# Shaping a minibinder against a bacterial L,D-transpeptidase domain

The starting design is a 64-residue minibinder with three helices, set against a bacterial protein containing an L,D-transpeptidase catalytic domain.

Target: MILQVTGDQTLTFQGKTYKCALGKSGMTQDKCEGDGATPLGTYALRRVLYRADRLEKPETILKTHAIKSYDGWCDAPNHPLYNRPVCLPFSASHEKLSREDHIYDIIVVLGHNDDPPIPGKGSAIFFHLARENYEGTEGCVAIKRADMLDILATVDDTAVIKITK

Starting binder: RFDDGFEPSPDEDDAKLLQDVQKMTPEEARKALEKRLKYYRSKGPEDFEGYIEQIEYYLKMLDQ

Here is the predicted structure of the unmutated complex.
Amino acid sequence: MILQVTGDQTLTFQGKTYKCALGKSGMTQDKCEGDGATPLGTYALRRVLYRADRLEKPETILKTHAIKSYDGWCDAPNHPLYNRPVCLPFSASHEKLSREDHIYDIIVVLGHNDDPPIPGKGSAIFFHLARENYEGTEGCVAIKRADMLDILATVDDTAVIKITK
Amino acid sequence: RFDDGFEPSPDEDDAKLLQDVQKMTPEEARKALEKRLKYYRSKGPEDFEGYIEQIEYYLKMLDQ
């Protein structure tokens, strides 16, 4: 199963087309930490994270875990835990996965720069929820909640996201 | 289905340990971290890889 993302800000899956947001700097073949671009390539859907305090567990066969208030993600390029989940507090640069806004109410962790992470080549490239106006991301792919739930209900363990121009 | 109900982060008490070790002596912190490391390795090292790696990192920092 292929979630096809293209530079026209669309995600196509099983004949349905969804609007998505992409990196504010466009797309890149050579992702670097902080460049604001979405990395071209094909990435596994590793697992789903969700705000269990805000919504019911999404219906999906993908491995699914609740986001805890202490869940972070290391984005320090030279840290040994770069692009790995971490418990907070954490002394190096990181994201907090439990956000005040709603863009991380559902996260799909992608197989980008994770086997093993290469320093500085990008971190925390997720498939998550879009803002109301689909404003550009720092490199993630984002869609609205209803579209995410529709896709997650259908994907199987072979599903990948394919990002092309 | 291959991983139903699986928890990639530690439980709340074990996450709290990572906060508490910053207030312990190095000896106390090492002992507490080694105990949790042994526990999570026995539960499934691939399942708790991130937490295990974080403990290993903190143990390394205590040796400085």

The binder's opening loop lies along the target's Lys63, His65 and Lys68. Its first helix rests on Tyr70, Cys87 and Pro89, and its third covers the stretch from His79 to Cys87. Every structure here, like every gain, loss or tie, is a computational estimate rather than a measurement.

Each trial mutates the baseline, the best design so far. Mutated residues belong to the binder, and the partners they touch belong to the target.

## The opening loop and first helix

Asp3 has no lasting partner, while Glu7 forms a salt bridge with Lys68. Does changing Asp3 to Leu and Glu7 to Lys hurt binding? Yes, it is predicted to, and the variant cannot be placed reliably. Lysine facing lysine may turn attraction into repulsion.

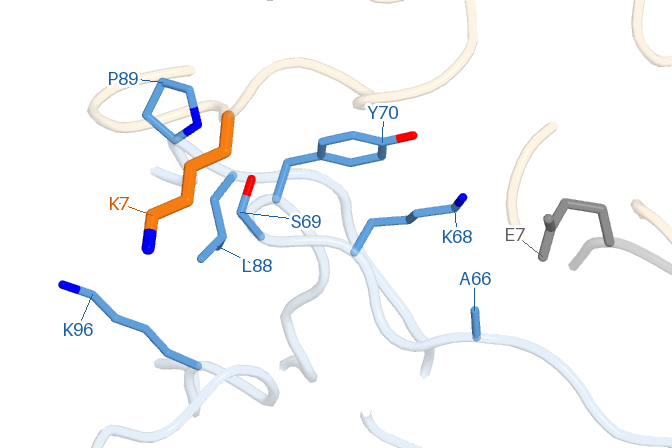
Glu7 to Lys near the target's Lys68, overlaid on the earlier pose, with the old side chain gray, the new one orange and target residues blue. Throughout, dashed lines are the polar contacts of just the one model drawn; the discussion ignores those that don't recur across predictions.

Asp4 grazes Lys57, Glu49 grazes Arg84, and Glu12 lies against Tyr70 with a backbone hydrogen bond. Is binding preserved with Asp4 to Glu, Glu12 to Tyr and Glu49 to Asp? No, predicted binding falls, with no clear pose. Two swaps keep their charge, which casts some suspicion on the bulky tyrosine.

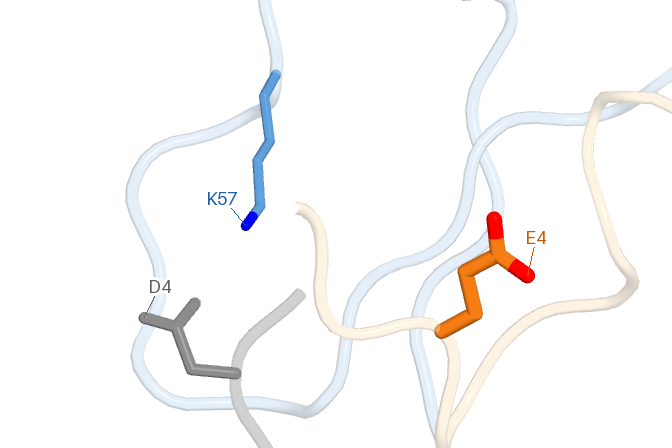
Asp4 to Glu by the target's Lys57, overlaid on the earlier pose.

Ser9 brushes Lys68, Tyr70 and Asp71, and Asp3 remains unpartnered. Should we worry about Asp3 to Trp with Ser9 to Val? Yes, binding is expected to worsen, and the placement becomes uncertain. These faint contacts do little to explain why.

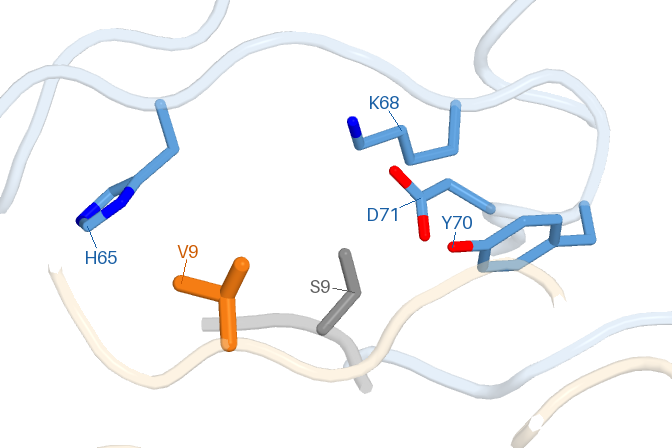
Ser9 to Val near the target's Lys68, Tyr70 and Asp71, overlaid on the earlier pose.

Does changing Glu7 to Phe and Glu12 to Trp, at the contacts with Lys68 and Tyr70, hurt binding? Yes, by prediction it does, leaving no dependable pose. Like lysine, phenylalanine cannot keep the salt bridge, though tryptophan may share the blame.

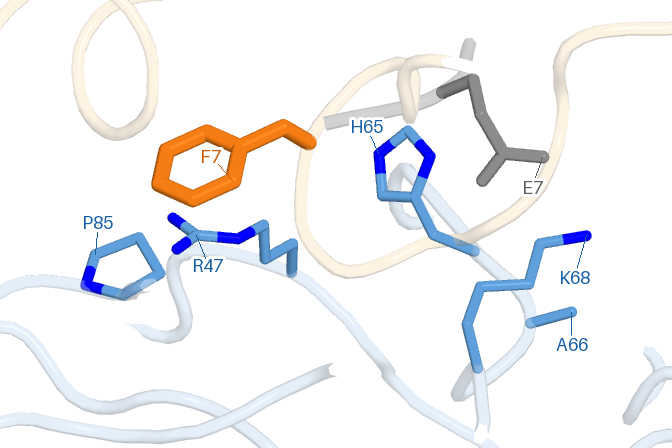
Glu7 to Phe near the target's His65 and Lys68, overlaid on the earlier pose.

Pro10 touches Cys87 and makes a backbone hydrogen bond with Tyr70, while Ala15 nestles against both. Is binding preserved with Pro10 to Met and Ala15 to Trp? No, modelled binding drops and the pose is unresolved. Tryptophan may be too large for alanine's niche.

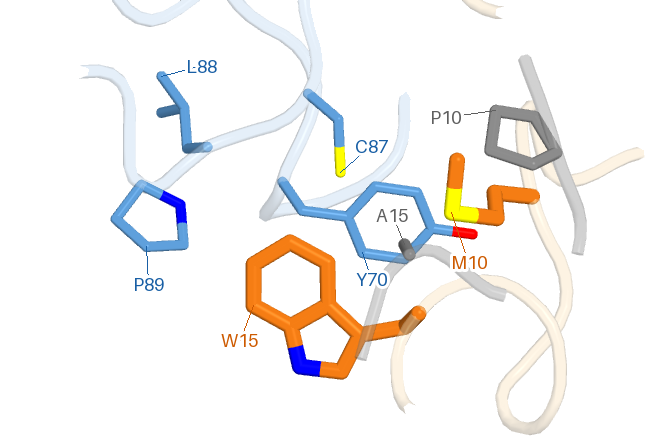
Ala15 to Trp and Pro10 to Met beside the target's Tyr70 and Cys87.

## The loop before the third helix

Phe48 makes no steady contact, and Glu49 only skims Arg84. Is there cause to fear Phe48 to Asp with Glu49 to Leu? No, predicted binding improves, and this becomes the baseline.

Neither new residue has a steady partner, but the binder shifts. Its Asp47 settles against Lys63, and its Tyr51 reaches Pro85 and hydrogen bonds to Asp71. Its Phe6 and Pro10 lose backbone hydrogen bonds, and Pro8 leaves His65. The benefit probably comes indirectly, through this repositioning.

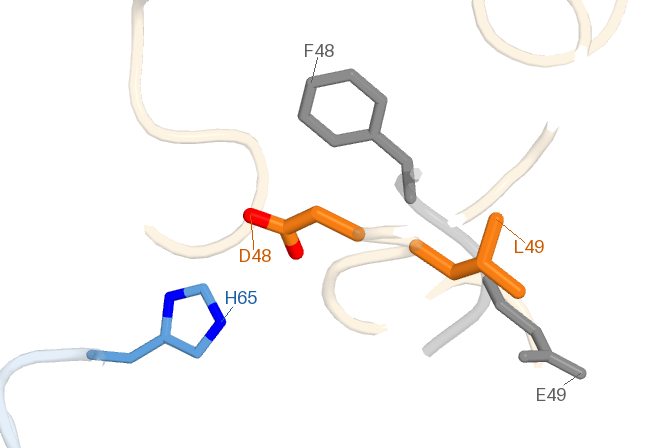
Glu49 to Leu and Phe48 to Asp near the target's His65, with the old binder overlaid on the new pose.

## Where the helices meet Tyr70, Arg84 and Cys87

Glu12 now pairs with Lys68, and Leu18 rests on Cys87. Does changing Glu12 to Met and Leu18 to Tyr hurt binding? Yes, computed binding weakens. Methionine only grazes Tyr70, while tyrosine keeps the Cys87 contact. The binder shifts, gaining contact with the target's Leu49, Pro85 and Pro89 but losing its packing against Lys63. The missing salt bridge may contribute.

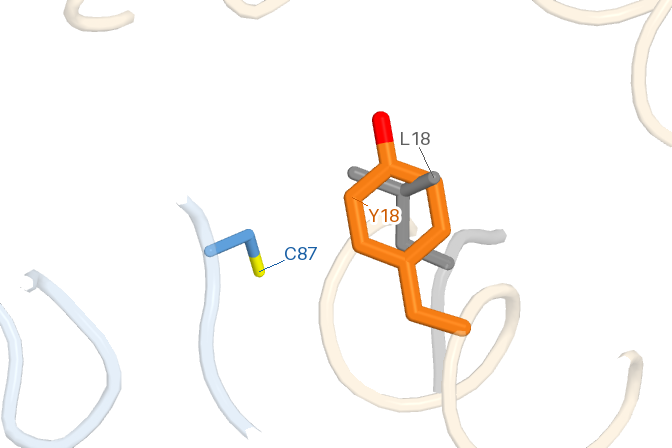
Leu18 to Tyr against the target's Cys87.

Glu53 lies against Arg84 in a salt bridge. Is binding preserved with Glu53 to Leu and Glu12 to Asp, the latter facing Lys68? Yes, predicted binding is essentially unchanged, and the baseline stays. Aspartate keeps its charge pair and adds packing and a hydrogen bond with Tyr70. Leucine still touches Arg84, but the binder's Asp47 leaves Lys63 as the pose moves. Gains and losses may cancel.

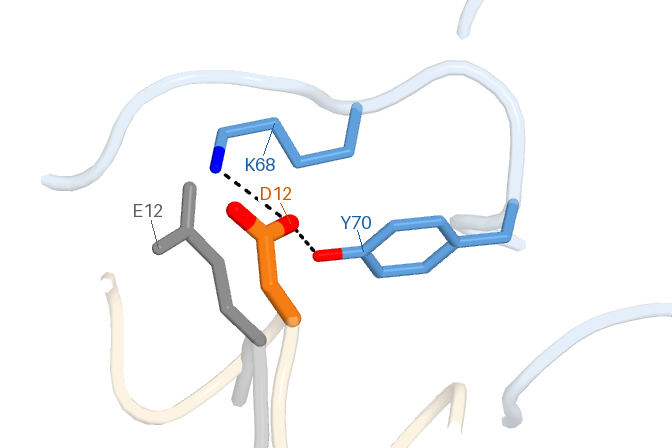
Glu12 to Asp beside the target's Lys68 and Tyr70.

Tyr57 covers His79, Pro80 and Leu81 and hydrogen bonds to His79. Should we worry about Tyr57 to Asn, together with Glu53 to Arg opposite Arg84? Yes, binding is predicted to fall sharply, with no trustworthy pose. Asparagine probably covers too little surface, and the two arginines may repel.

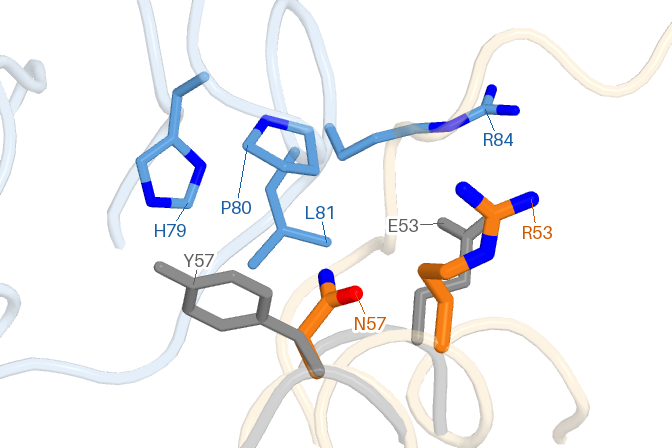
Tyr57 to Asn and Glu53 to Arg near the target's His79, Leu81 and Arg84, overlaid on the earlier pose.

## The patch beside Asp71

Tyr51 sits among Tyr70, Pro85, Val86 and Cys87, hydrogen bonding to Asp71. Does changing Tyr51 to Phe, plus Glu53 to Tyr beside Arg84, hurt binding? Yes, the predicted loss is large, and no pose is convincing. Phenylalanine lacks a hydrogen bond donor for Asp71, which may matter, though the other mutation confounds this.

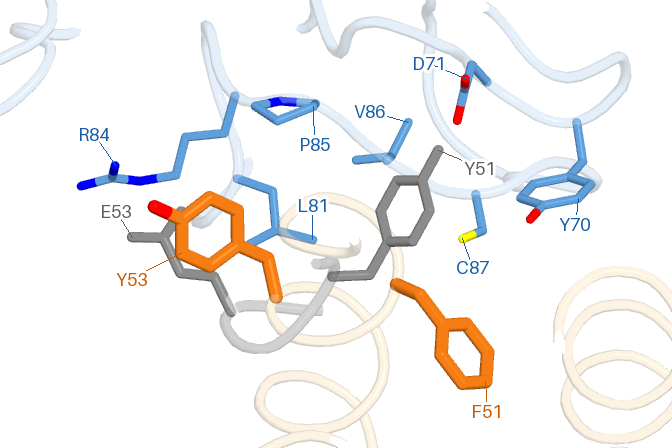
Tyr51 to Phe and Glu53 to Tyr near the target's Asp71, Arg84 and Cys87.

Ala15 leans on Tyr70, which Tyr51 also touches. Is binding preserved with Ala15 to Asp and Tyr51 to Arg? No, expected binding is greatly reduced and the placement is unclear. Either new charge could be hard to accommodate in a snug interface.

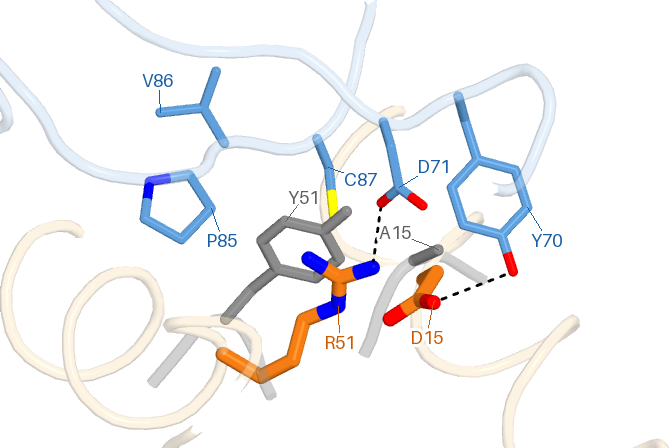
Tyr51 to Arg and Ala15 to Asp near the target's Tyr70, Asp71 and Cys87.

Gln22 only brushes Pro89. Need we fear Gln22 to Glu together with Tyr51 to Gly in the Asp71 patch? Yes, modelled binding is much worse, without a settled pose. Glycine offers neither packing nor a partner for Asp71, and may loosen the helix.

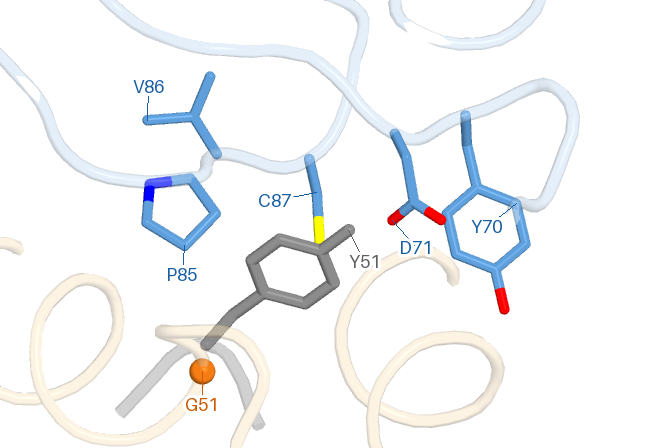
Tyr51 to Gly beside the target's Asp71, Pro85 and Cys87.

Does changing Ala15 to Ser and Tyr51 to Arg, again at Tyr70 and Asp71, hurt binding? No, it is predicted to help greatly, and both mutations join the baseline.

Arginine forms a salt bridge with Asp71 and touches Cys87. Serine stays against Tyr70 and hydrogen bonds to the backbone of Leu88. The binder shifts, bringing its Leu18 and Gln19 onto Pro89, while its Asp47 loses packing against Lys63. Only position 15 separates this from the earlier Arg51 variant, so serine suits that site far better than aspartate, probably because it is neutral and can donate a hydrogen bond.

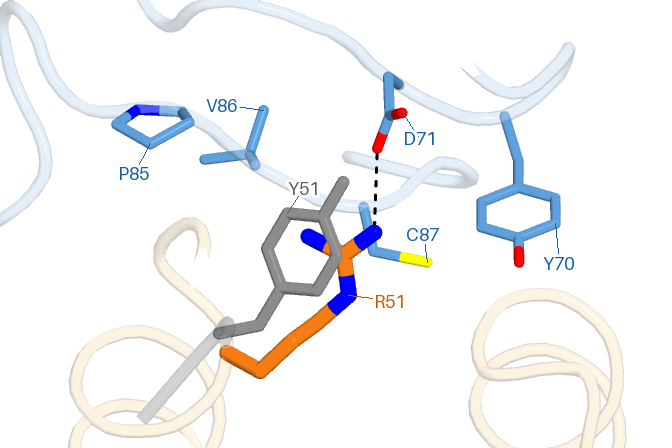
Tyr51 to Arg beside the target's Asp71 and Cys87.

## Along Leu81, Cys87 and Pro89

Asp14 skims Cys87, Leu18 touches Cys87 and Pro89, and Gln19 rests on Pro89. Is binding preserved with Asp14 to Leu, Leu18 to Phe and Gln19 to Glu? No, computed binding drops steeply and the pose is in doubt. A ring at position 18 may fit poorly, echoing the tyrosine variant, but it is not tested alone.

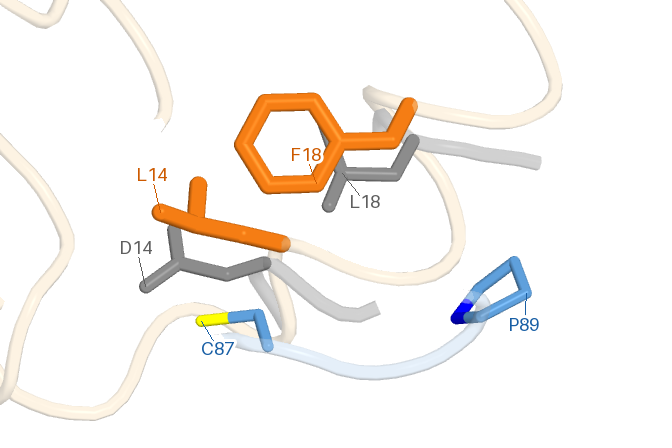
Leu18 to Phe and Asp14 to Leu near the target's Cys87 and Pro89.

Gln19 meets Pro89, Asp47 pairs with Lys63, and Tyr57 spans His79 to Leu81. Should we worry about Gln19 to Ile, Asp47 to Trp and Tyr57 to Ile? Yes, predicted binding is far weaker, with no reliable placement. Giving up the charge pair and the tyrosine's ring and hydroxyl together is plausibly costly.

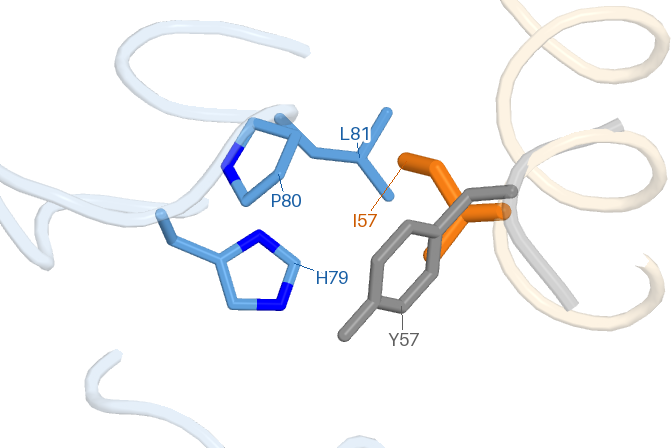
Tyr57 to Ile by the target's His79, Pro80 and Leu81, overlaid on the earlier pose.

Asp14 still skims Cys87, Arg36 in the second helix has no steady partner, and Glu53 pairs with Arg84. Does changing Asp14 to Leu, Arg36 to Phe and Glu53 to Pro hurt binding? No, it is predicted to help, giving a new baseline.

Leucine settles onto Cys87, phenylalanine finds no steady partner, and proline grazes Leu81. The binder's Asp11 and Glu12 gain contact with Tyr70, and its Glu46 with Lys63. Leucine plausibly suits the fairly nonpolar cysteine, though credit cannot be divided. The Arg84 salt bridge appears dispensable.

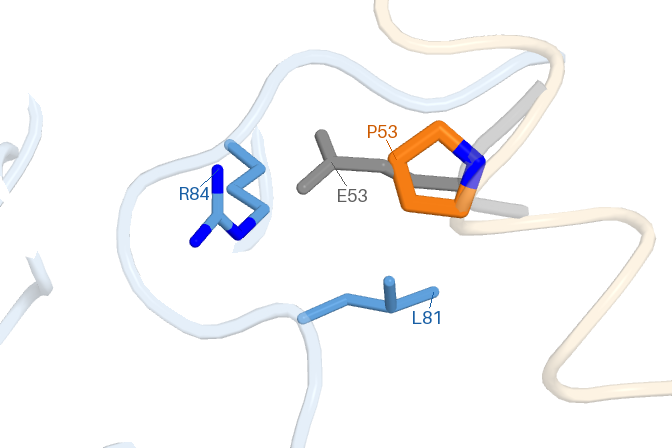
Glu53 to Pro near the target's Leu81 and Arg84.

Pro8 has no lasting contact, and Gln19 lies on Pro89. Is binding preserved with Pro8 to Lys and Gln19 to Glu? Yes, predicted binding is about the same, so the baseline stands. Lysine stays unpartnered, the binder's Glu46 loses its packing against Lys63, and the similarly shaped glutamate keeps the Pro89 contact. With Leu14 and Glu19 both tolerated here, Phe18 looks the likeliest cause of that earlier loss.

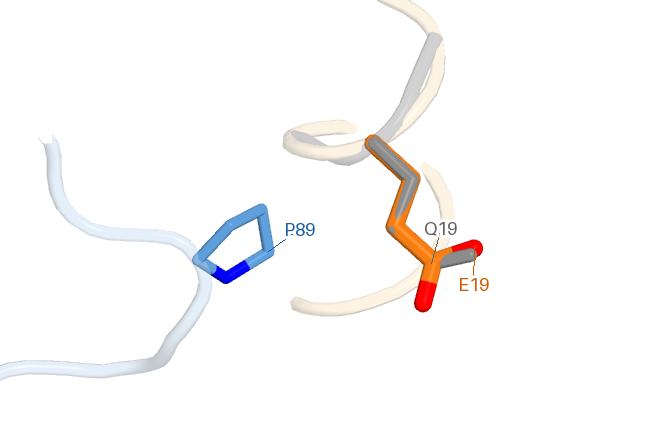
Gln19 to Glu against the target's Pro89.

## What this target wants

The best design carries Asp14 to Leu, Ala15 to Ser, Arg36 to Phe, Phe48 to Asp, Glu49 to Leu, Tyr51 to Arg and Glu53 to Pro. Its predicted binding is far better than the start's, with a confidently modelled interface.

Final binder: RFDDGFEPSPDEDLSKLLQDVQKMTPEEARKALEKFLKYYRSKGPEDDLGRIPQIEYYLKMLDQ

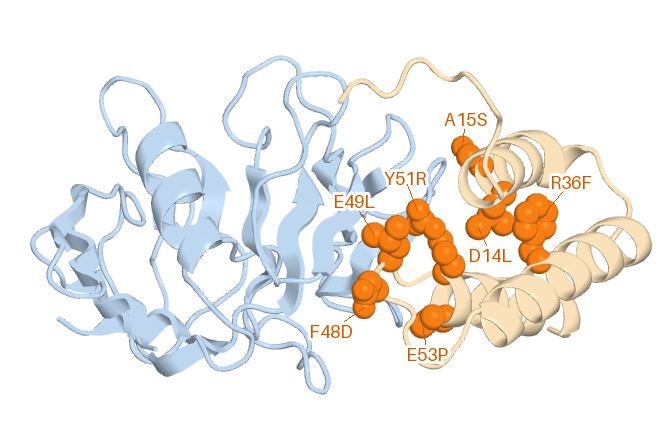
The final complex, with the target pale blue, the binder pale orange and side chains that differ from the start as orange spheres.

The predictions favor a binder that grips the target's Cys87 from two helices. In the first, Leu14 and Leu18 supply nonpolar packing, Gln19 meets Pro89, and the small Ser15 fits against Tyr70 while bonding to the Leu88 backbone. In the third, Arg51 pairs with Asp71, Gln54 bonds to the Cys87 backbone, and Tyr57 covers His79 to Leu81.

Around this core, the favored design offers acids to the target's bases: Glu46 to Lys63, and Asp48 to Arg47. The binder's Asp48 and Leu49 also meet His65.

Since mutations always come in groups, the warnings are tentative. The predictions argue against aspartate or tryptophan at binder position 15, aromatic rings at 12 or 18, a side chain at 51 that cannot bond to Asp71, and smaller replacements for Tyr57.